# Side-chain replacements in a minibinder against a bacterial PIN domain-containing protein

A helical glutamine is the focal point of the binding site on the target, a bacterial PIN domain-containing protein. It offers hydrogen bonds through both side chain and backbone, beside a hydrophobic patch edged with charged residues. All structures and effects on binding described here come from computation, and none is measured.

Target sequence: MKYLLDTCVISEVIKREPNKNVISWLQAQDEDNLFLSILTFGEIQKGIQKDTDQNRKKKLKMWVEEDLKKRFENRIIPIDLKVVTNWGSIQGLAELAGRTMPTLDGLIAVSGLTYNCTIATRNTSDMEQSTAELFNPWEYKE

Starting binder sequence: MRLRERLRELFAEYGESPDIRQRALRIVKEEFGEEYDPAAAGKGFFAELDVLEEYRARVRAAQ

Modelled complex:
């Protein structure tokens, strides 16, 4: 089964005390079935830019460029015409119903829908209007 | 000794028992110290994945 990892899942990996369920779930997966959105790299860059510790900022930038990008090199889902067209249709209907998604969450969820991935995320409620399949790895049990 | 080599030795000796994961995490913490560093945490997690993939490849080759 293919999974698109939401930014919160990758961010968990670099925390001081990452959630054990998330780590166990990631370790149980075939890595060839794990994908990232191109938007996740933008969100990580934004977080690094806001960091006031210049040494930590430098180390995180290097980890992204030399470890994260290289590891997912062939498993980054783009925001292409197919994705944005699907997003426009889904978000347009959601707006008519008064139930819009946050824009980045919506684009990530629709990216997974478009490329036949289940979305691995902690925040399933912000993506429910996307109709994508959702999985919360914080609830994973071995 | 480099982290990857230490983890390989651990998996080669003990296999993939439930206990081995906790020992691997201890080795990762020794390499990066007790002070939190998110870049080191990320490198450590990827090293653990590399060791797990190597172990699984050995199991497949033995069958």
């Amino acid at each position: 089964m293919k999974y698109l990892l939401d930014t919160c899942v990758i961010s968990e990996v670099i925390k001081r005390e990452p959630n054990k369920n998330v780590i166990s779930w990631l370790q149980a997966q075939d890595e060839d079935n794990l994908f990232l959105s191109i938007l996740t790299f933008g969100e990580i860059q934004k977080g690094i830019q806001k960091d006031t510790d210049q040494n930590r900022k430098k180390k995180l930038k290097m980890w992204v460029e030399e470890d994260l990008k290289k590891r997912f090199e062939n498993r980054i889902i783009p925001i292409d015409l197919k994705v944005v067209t699907n997003w426009g249709s889904i978000q347009g209907l959601a707006e008519l119903a008064g139930r819009t998604m946050p824009t980045l969450d919506g684009l990530i969820a629709v990216s997974g829908l478009t490329y036949n991935c289940t979305i691995a995320t902690r925040n399933t409620s912000d993506m429910e209007q996307s109709t994508a399949e959702l999985f919360n790895p914080w609830e994973y049990k071995e | 000794m480099r982290l990857r080599e230490r983890l390989r030795e651990l998996f080669a000796e003990y296999g993939e028992s439930p206990d081995i994961r906790q020992r691997a995490l201890r080795i990762v913490k020794e390499e990066f110290g007790e002070e939190y560093d998110p870049a080191a945490a990320g490198k450590g997690f990827f090293a653990e994945l590399d060791v797990l993939e190597e172990y699984r490849a050995r199991v497949r080759a033995a069958q």

The glutamine is target Gln27. The 63-residue binder meets it and the neighbouring patch mainly through helix 3, with help from helix 2 and the loop between them. Each candidate is built on and compared with the template, the best design up to that point.

## Gln27 and the hydrophobic patch

The first candidate carries Arg21Trp and Ala41Asp and is predicted to weaken binding. In the template, binder Arg21 on helix 2 hydrogen-bonds to target Gln27, and binder Ala41 on helix 3 rests on target Ile14. The candidate cannot be placed reliably, but a bulky indole may disrupt the hydrogen bond, and a carboxylate probably suits the isoleucine poorly.

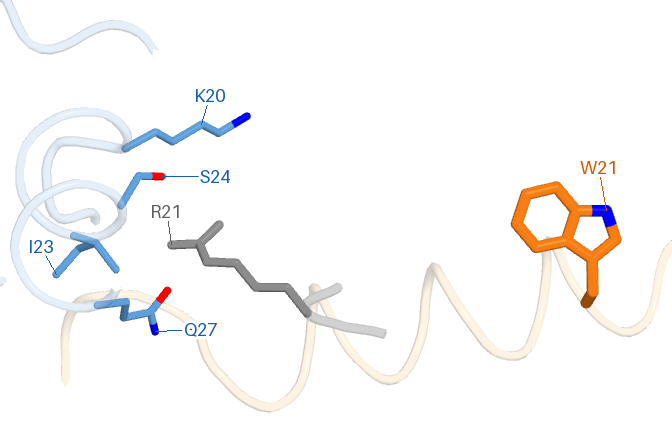
Arg21Trp overlaid on the template's pose, with the old side chain gray, the new one orange, and target Lys20, Ile23, Ser24 and Gln27 blue. Here and below, any dashes link polar atoms that lie close in one sampled model; the text goes by what most predictions agree on, which may be fewer bonds.

With Arg21Phe and Phe45Leu, predicted affinity decreases. Binder Phe45, on helix 3, lies against target Val13, Ile23 and Leu26. Leucine may cover this patch less fully, while a phenyl ring at position 21 cannot reproduce arginine's hydrogen bond. Both explanations are inferences, since the new binding mode is uncertain.

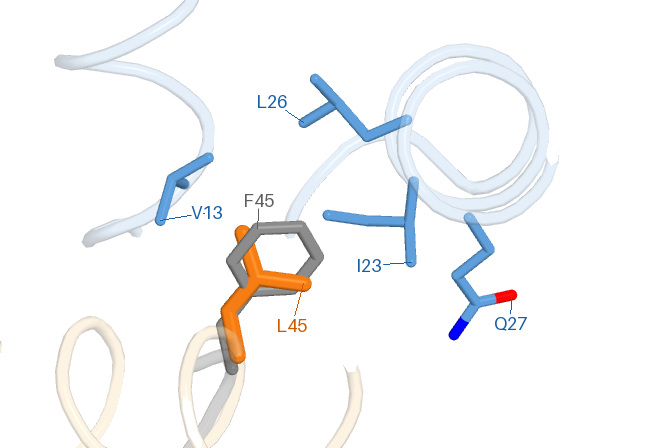
Phe45Leu beside target Val13, Ile23, Leu26 and Gln27.

## The binder loop and its flanking helices

Pairing Arg21Trp with Tyr36Phe is predicted to weaken binding. Binder Tyr36, in the loop, hydrogen-bonds to the backbone of target Ile14 and lies along target Lys15 and Arg16. Phenylalanine keeps the ring without the hydroxyl, so both replacements may cost polar contacts, although no dependable pose confirms this.

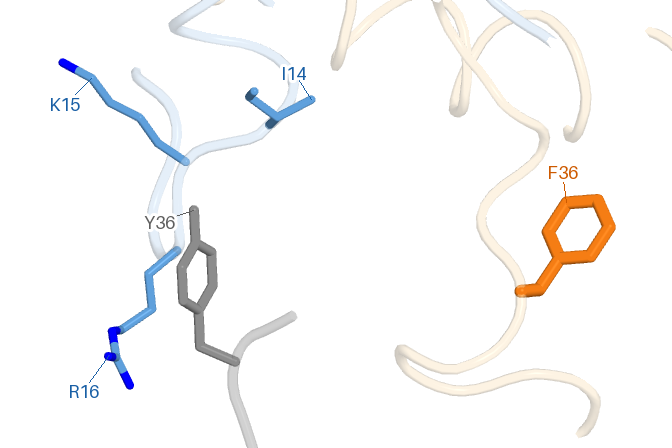
Tyr36Phe overlaid on the template's pose, near target Ile14, Lys15 and Arg16.

Predicted affinity decreases with Asp37Leu and Asp50Glu. Binder Asp37 in the loop forms a salt bridge with target Lys59, as binder Asp50 on helix 3 does with target Arg71. The new contacts are unresolved. Leucine cannot form the first bridge, and the longer glutamate may fit the second less well despite retaining the charge.

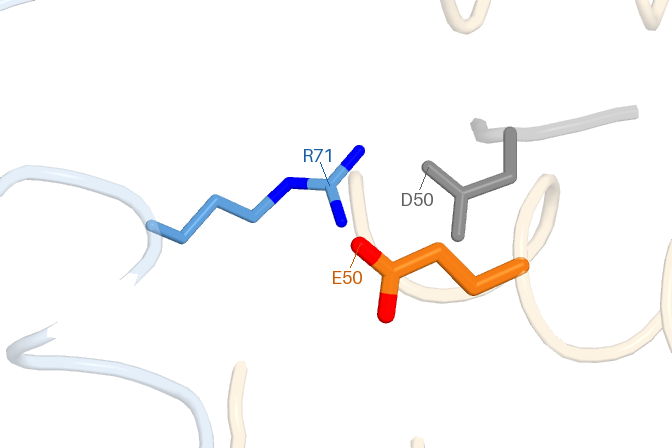
Asp50Glu overlaid on the template's pose, with target Arg71.

The candidate bearing Ala41Ser and Lys43Gly is predicted to weaken binding. Its placement is uncertain, but glycine cannot maintain the salt bridge from binder Lys43 to target Asp67 and may loosen helix 3. Serine also adds polarity where alanine meets target Ile14.

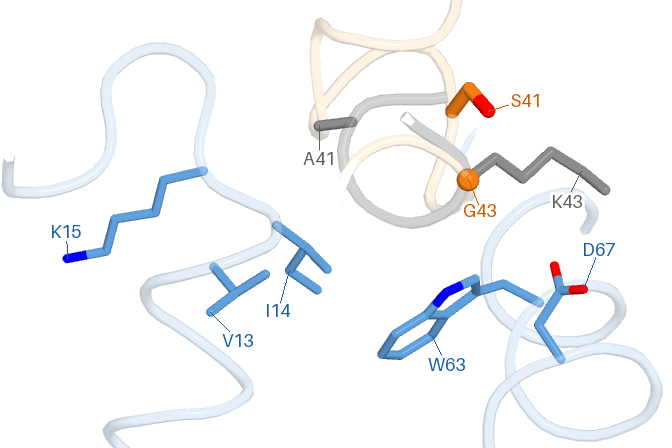
Lys43Gly and Ala41Ser with target Val13, Ile14, Lys15, Trp63 and Asp67.

When Tyr36Phe and Phe45Leu are combined, predicted affinity decreases. No clear binding mode emerges even though binder Arg21 is retained. Losing the hydroxyl near target Ile14, shrinking the side chain on the hydrophobic patch, or both could be responsible.

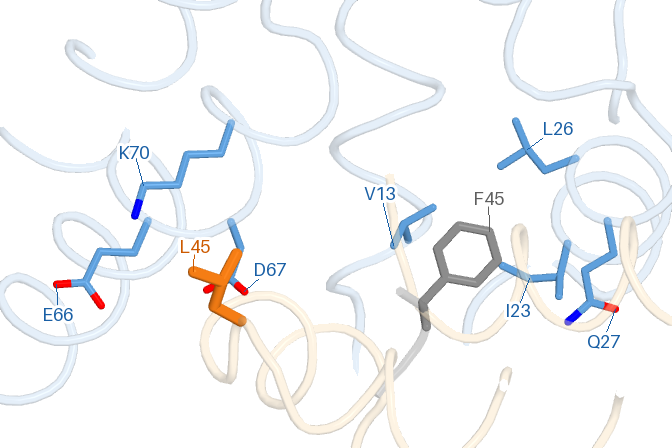
Phe45Leu overlaid on the template's pose, with target residues including Val13, Ile23, Leu26 and Gln27.

Arg21Pro together with Pro38Glu is predicted to weaken binding. Binder Pro38 begins helix 3, where proline is well tolerated, and nestles against target Ile14, Arg56 and Leu60. Glutamate may fit there poorly, while proline at position 21 gives up the arginine's hydrogen bond and could distort helix 2. The modelled complex is too uncertain to separate these effects.

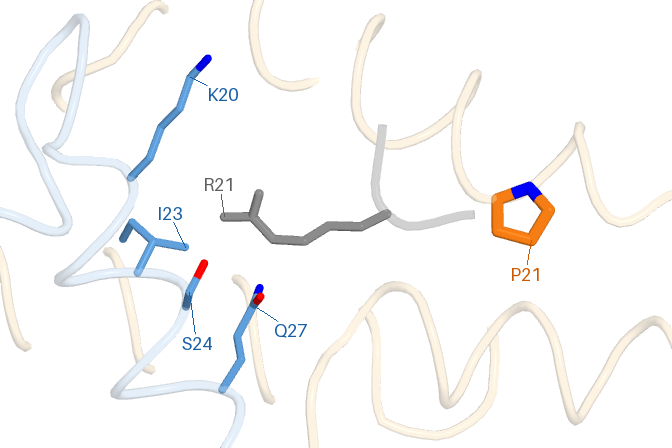
Arg21Pro overlaid on the template's pose, near target Lys20, Ile23, Ser24 and Gln27.

For Asp37Gly with Leu52Phe, predicted affinity decreases. Glycine removes the charge that pairs with target Lys59. Binder Leu52 on helix 3 leans on target Gln27, where a larger, rigid ring might cause crowding, though the new contacts cannot be established.

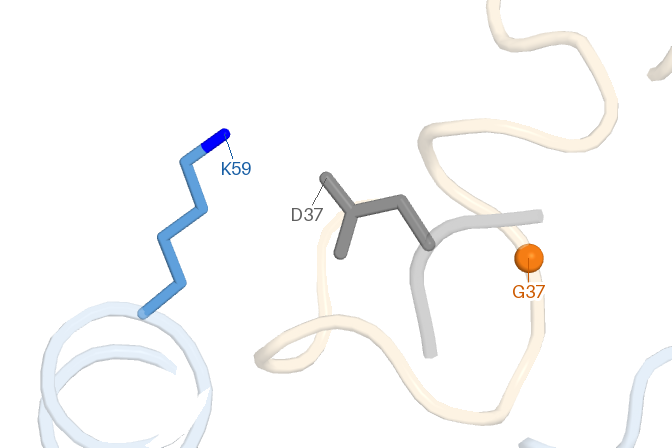
Asp37Gly overlaid on the template's pose, with target Lys59.

Introducing Arg21Ser and Pro38Tyr is predicted to weaken binding. The candidate has no well-defined orientation on the target. Serine is probably too short to reach target Gln27, and tyrosine may be too large for the proline's niche.

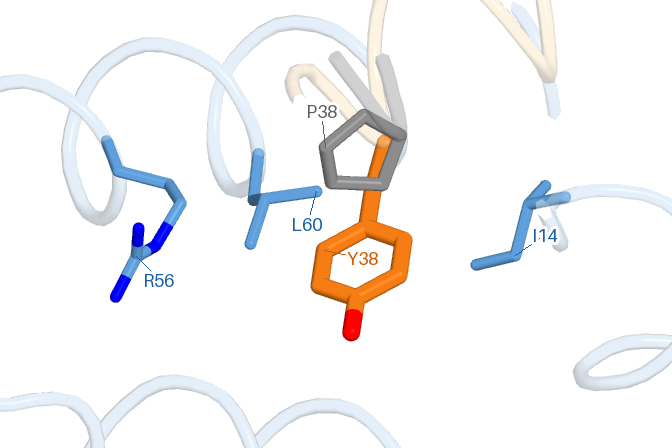
Pro38Tyr beside target Ile14, Arg56 and Leu60.

With Glu31Asp and Tyr36Gln in the binder, predicted affinity increases. Position 31, on helix 2, has no persistent target contact before or after. Gln36 gives up the tyrosine's contacts with target Ile14, Lys15 and Arg16 without forming steady new ones, and binder Ala39 loses its packing against target Leu60. The contacts therefore do not explain the gain, and neither replacement can be credited alone. Both enter the template.

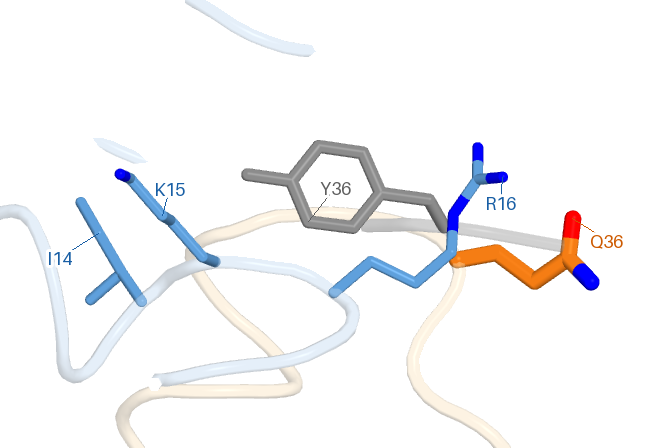
Tyr36Gln beside target Ile14, Lys15 and Arg16.

## Helix 3 and its polar partners

Phe46Met and Arg56Met are together predicted to weaken binding greatly. Binder Phe46 sits among target Trp63, Asp67, Leu68 and Arg71, and binder Arg56 hydrogen-bonds to the backbone of target Gln27. Methionine supplies neither a flat aromatic face nor a side-chain hydrogen-bond donor, which may be why no reliable pose is found.

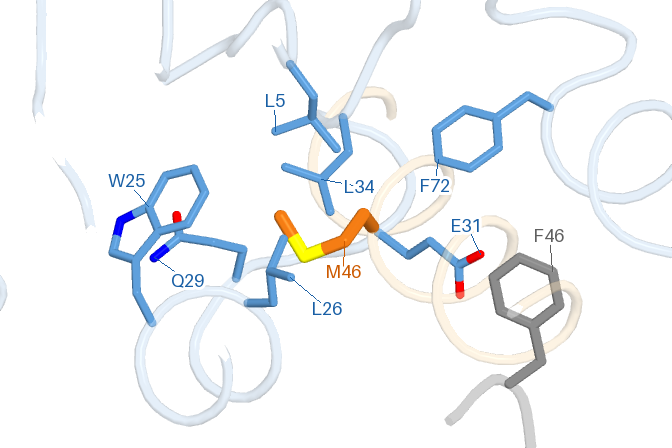
Phe46Met overlaid on the template's pose, with target residues including Trp25, Leu26, Leu34 and Phe72.

Predicted affinity decreases sharply with Lys43Gln and Arg56Leu. Neutral glutamine cannot preserve the salt bridge to target Asp67, and leucine's side chain cannot hydrogen-bond to the backbone of target Gln27. Either loss could matter, and the new arrangement is unresolved.

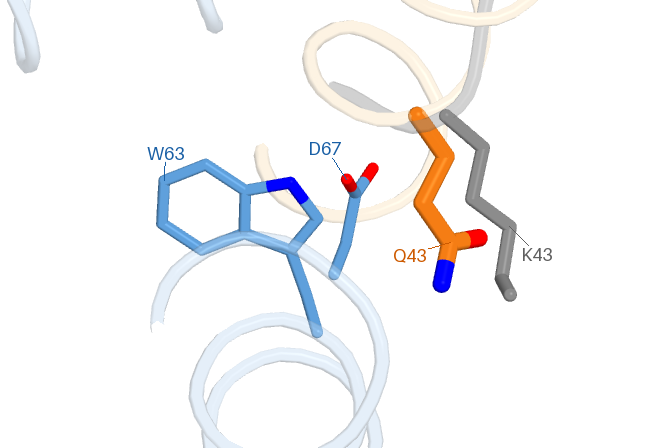
Lys43Gln beside target Trp63 and Asp67.

At the same binder positions, Lys43Asn and Arg56Ser are predicted to weaken binding substantially. Both new side chains are polar but short and uncharged, and their contacts cannot be assigned. Polarity alone thus appears insufficient, with reach or positive charge probably needed at one or both positions.

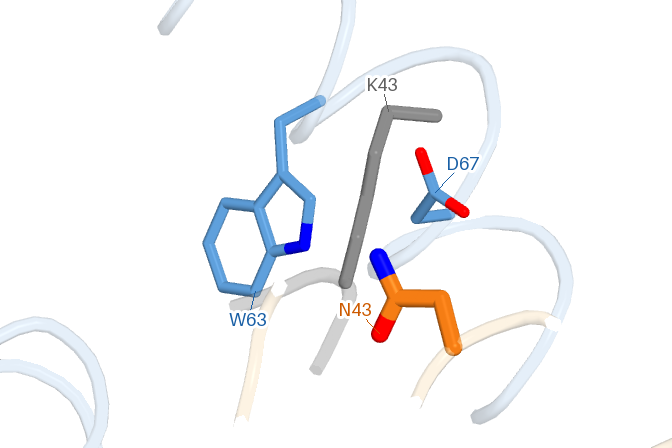
Lys43Asn overlaid on the template's pose, with target Trp63 and Asp67.

Glu48Gly with Asp50Val brings a large decrease in predicted affinity. In the template, binder Glu48 hydrogen-bonds to target Gln27 and binder Asp50 pairs with target Arg71. Both carboxylates give way to residues less suited to a helix, so the lack of a settled pose may reflect lost contacts, a less stable helix 3, or both.

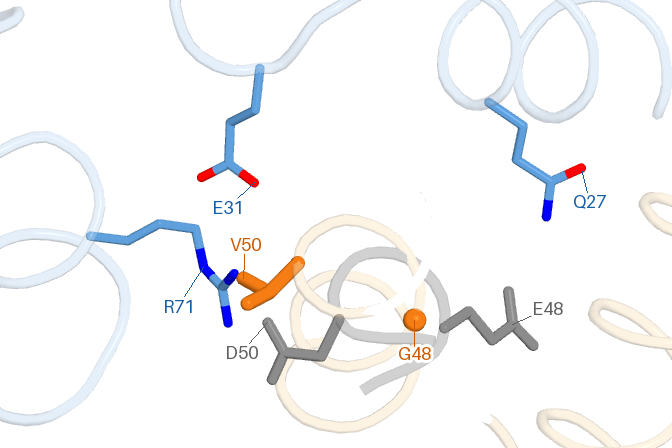
Asp50Val and Glu48Gly with target Gln27, Glu31 and Arg71.

## Helix 2 and the interface margins

The candidate with Leu25Phe and Glu53Arg is predicted to strengthen binding greatly. Neither original residue holds a steady target contact. Binder Phe25 on helix 2 now reaches target Pro18 and Ile23, and binder Arg53 on helix 3 forms a salt bridge with target Asp32. Elsewhere, binder Pro18 settles against target Glu142, and binder Arg21 gains packing and a backbone hydrogen bond with target Gln27. The larger ring plausibly extends the hydrophobic interface while the charge reversal complements an acidic edge, but their separate contributions are unknown. Both replacements are carried forward.

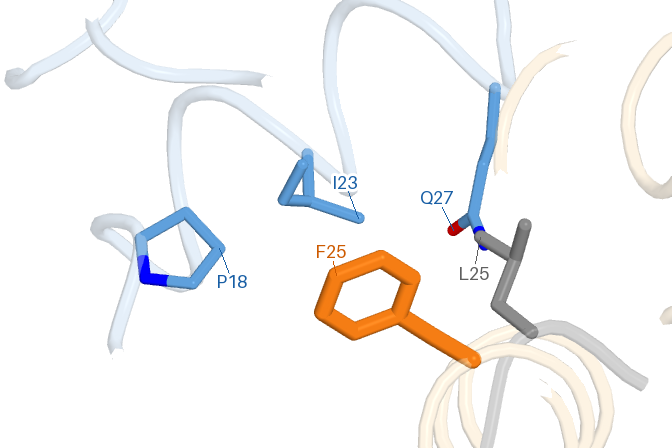
Leu25Phe with target Pro18, Ile23 and Gln27, the previous binder overlaid on the new pose.

With Phe32Tyr and Gln36Tyr, predicted affinity decreases steeply. Neither binder Phe32 on helix 2 nor Gln36 in the loop consistently touches the target, and the candidate cannot be positioned with confidence, so contacts offer no explanation. The added hydroxyl at position 32 might disturb the binder's own packing, but its effect cannot be separated from the return of Tyr36. The template is unchanged.

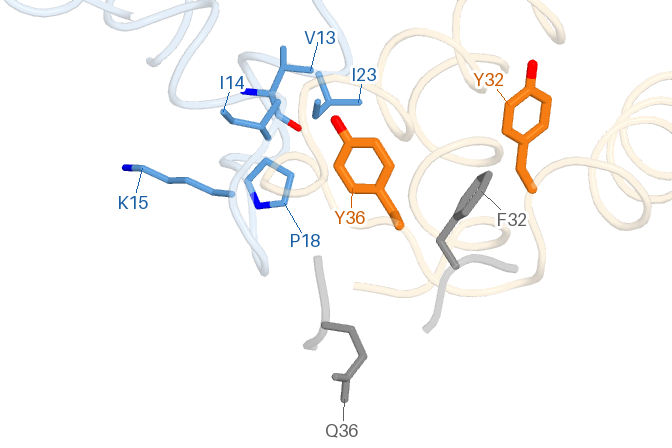
Gln36Tyr and Phe32Tyr overlaid on the template's pose, with target Val13, Ile14, Lys15, Pro18 and Ile23.

## The whole interface

The best design carries Leu25Phe, Glu31Asp, Tyr36Gln and Glu53Arg, and its predicted affinity is far higher than that of the starting binder.

Final binder sequence: MRLRERLRELFAEYGESPDIRQRAFRIVKEDFGEEQDPAAAGKGFFAELDVLREYRARVRAAQ

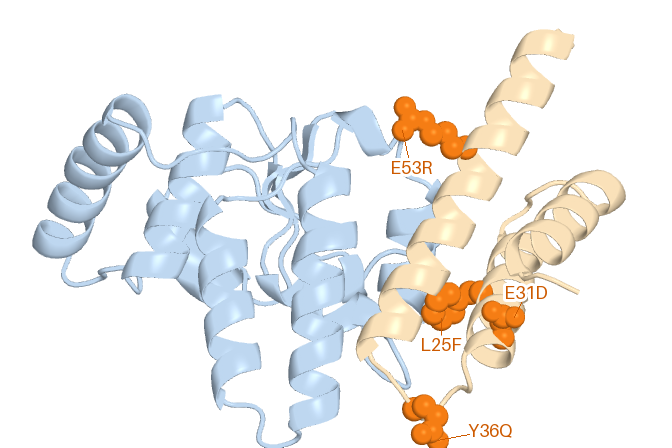
The final complex, with the target pale blue, the binder pale orange and side chains that differ from the start as orange spheres.

The predictions favor a binder with an aromatic centre: Phe45 on target Val13, Ile23 and Leu26, Phe46 against target Trp63 and Leu68, and Phe25 over target Pro18 and Ile23. Compact, nonpolar Pro38 and Ala41 suit the surface around target Ile14. Target Gln27 is best served by long hydrogen-bonding side chains, binder Arg21, Glu48 and Arg56, with binder Leu49 and Leu52 packed alongside.

At the rim, the predictions favor complementary charges, pairing binder Lys29, Asp37, Lys43, Asp50 and Arg53 with target Glu17, Lys59, Asp67, Arg71 and Asp32, respectively. Binder Asp31 and Gln36 are favored together despite making no steady target contact.

Because every candidate carries two replacements, preferences at single positions remain inferences. Within that limit, the predictions argue against replacing the central aromatic rings, neutralizing the salt bridges, removing hydrogen-bond partners of target Gln27, placing bulky or polar groups at binder positions 38 and 41, or introducing glycine or proline within the helices.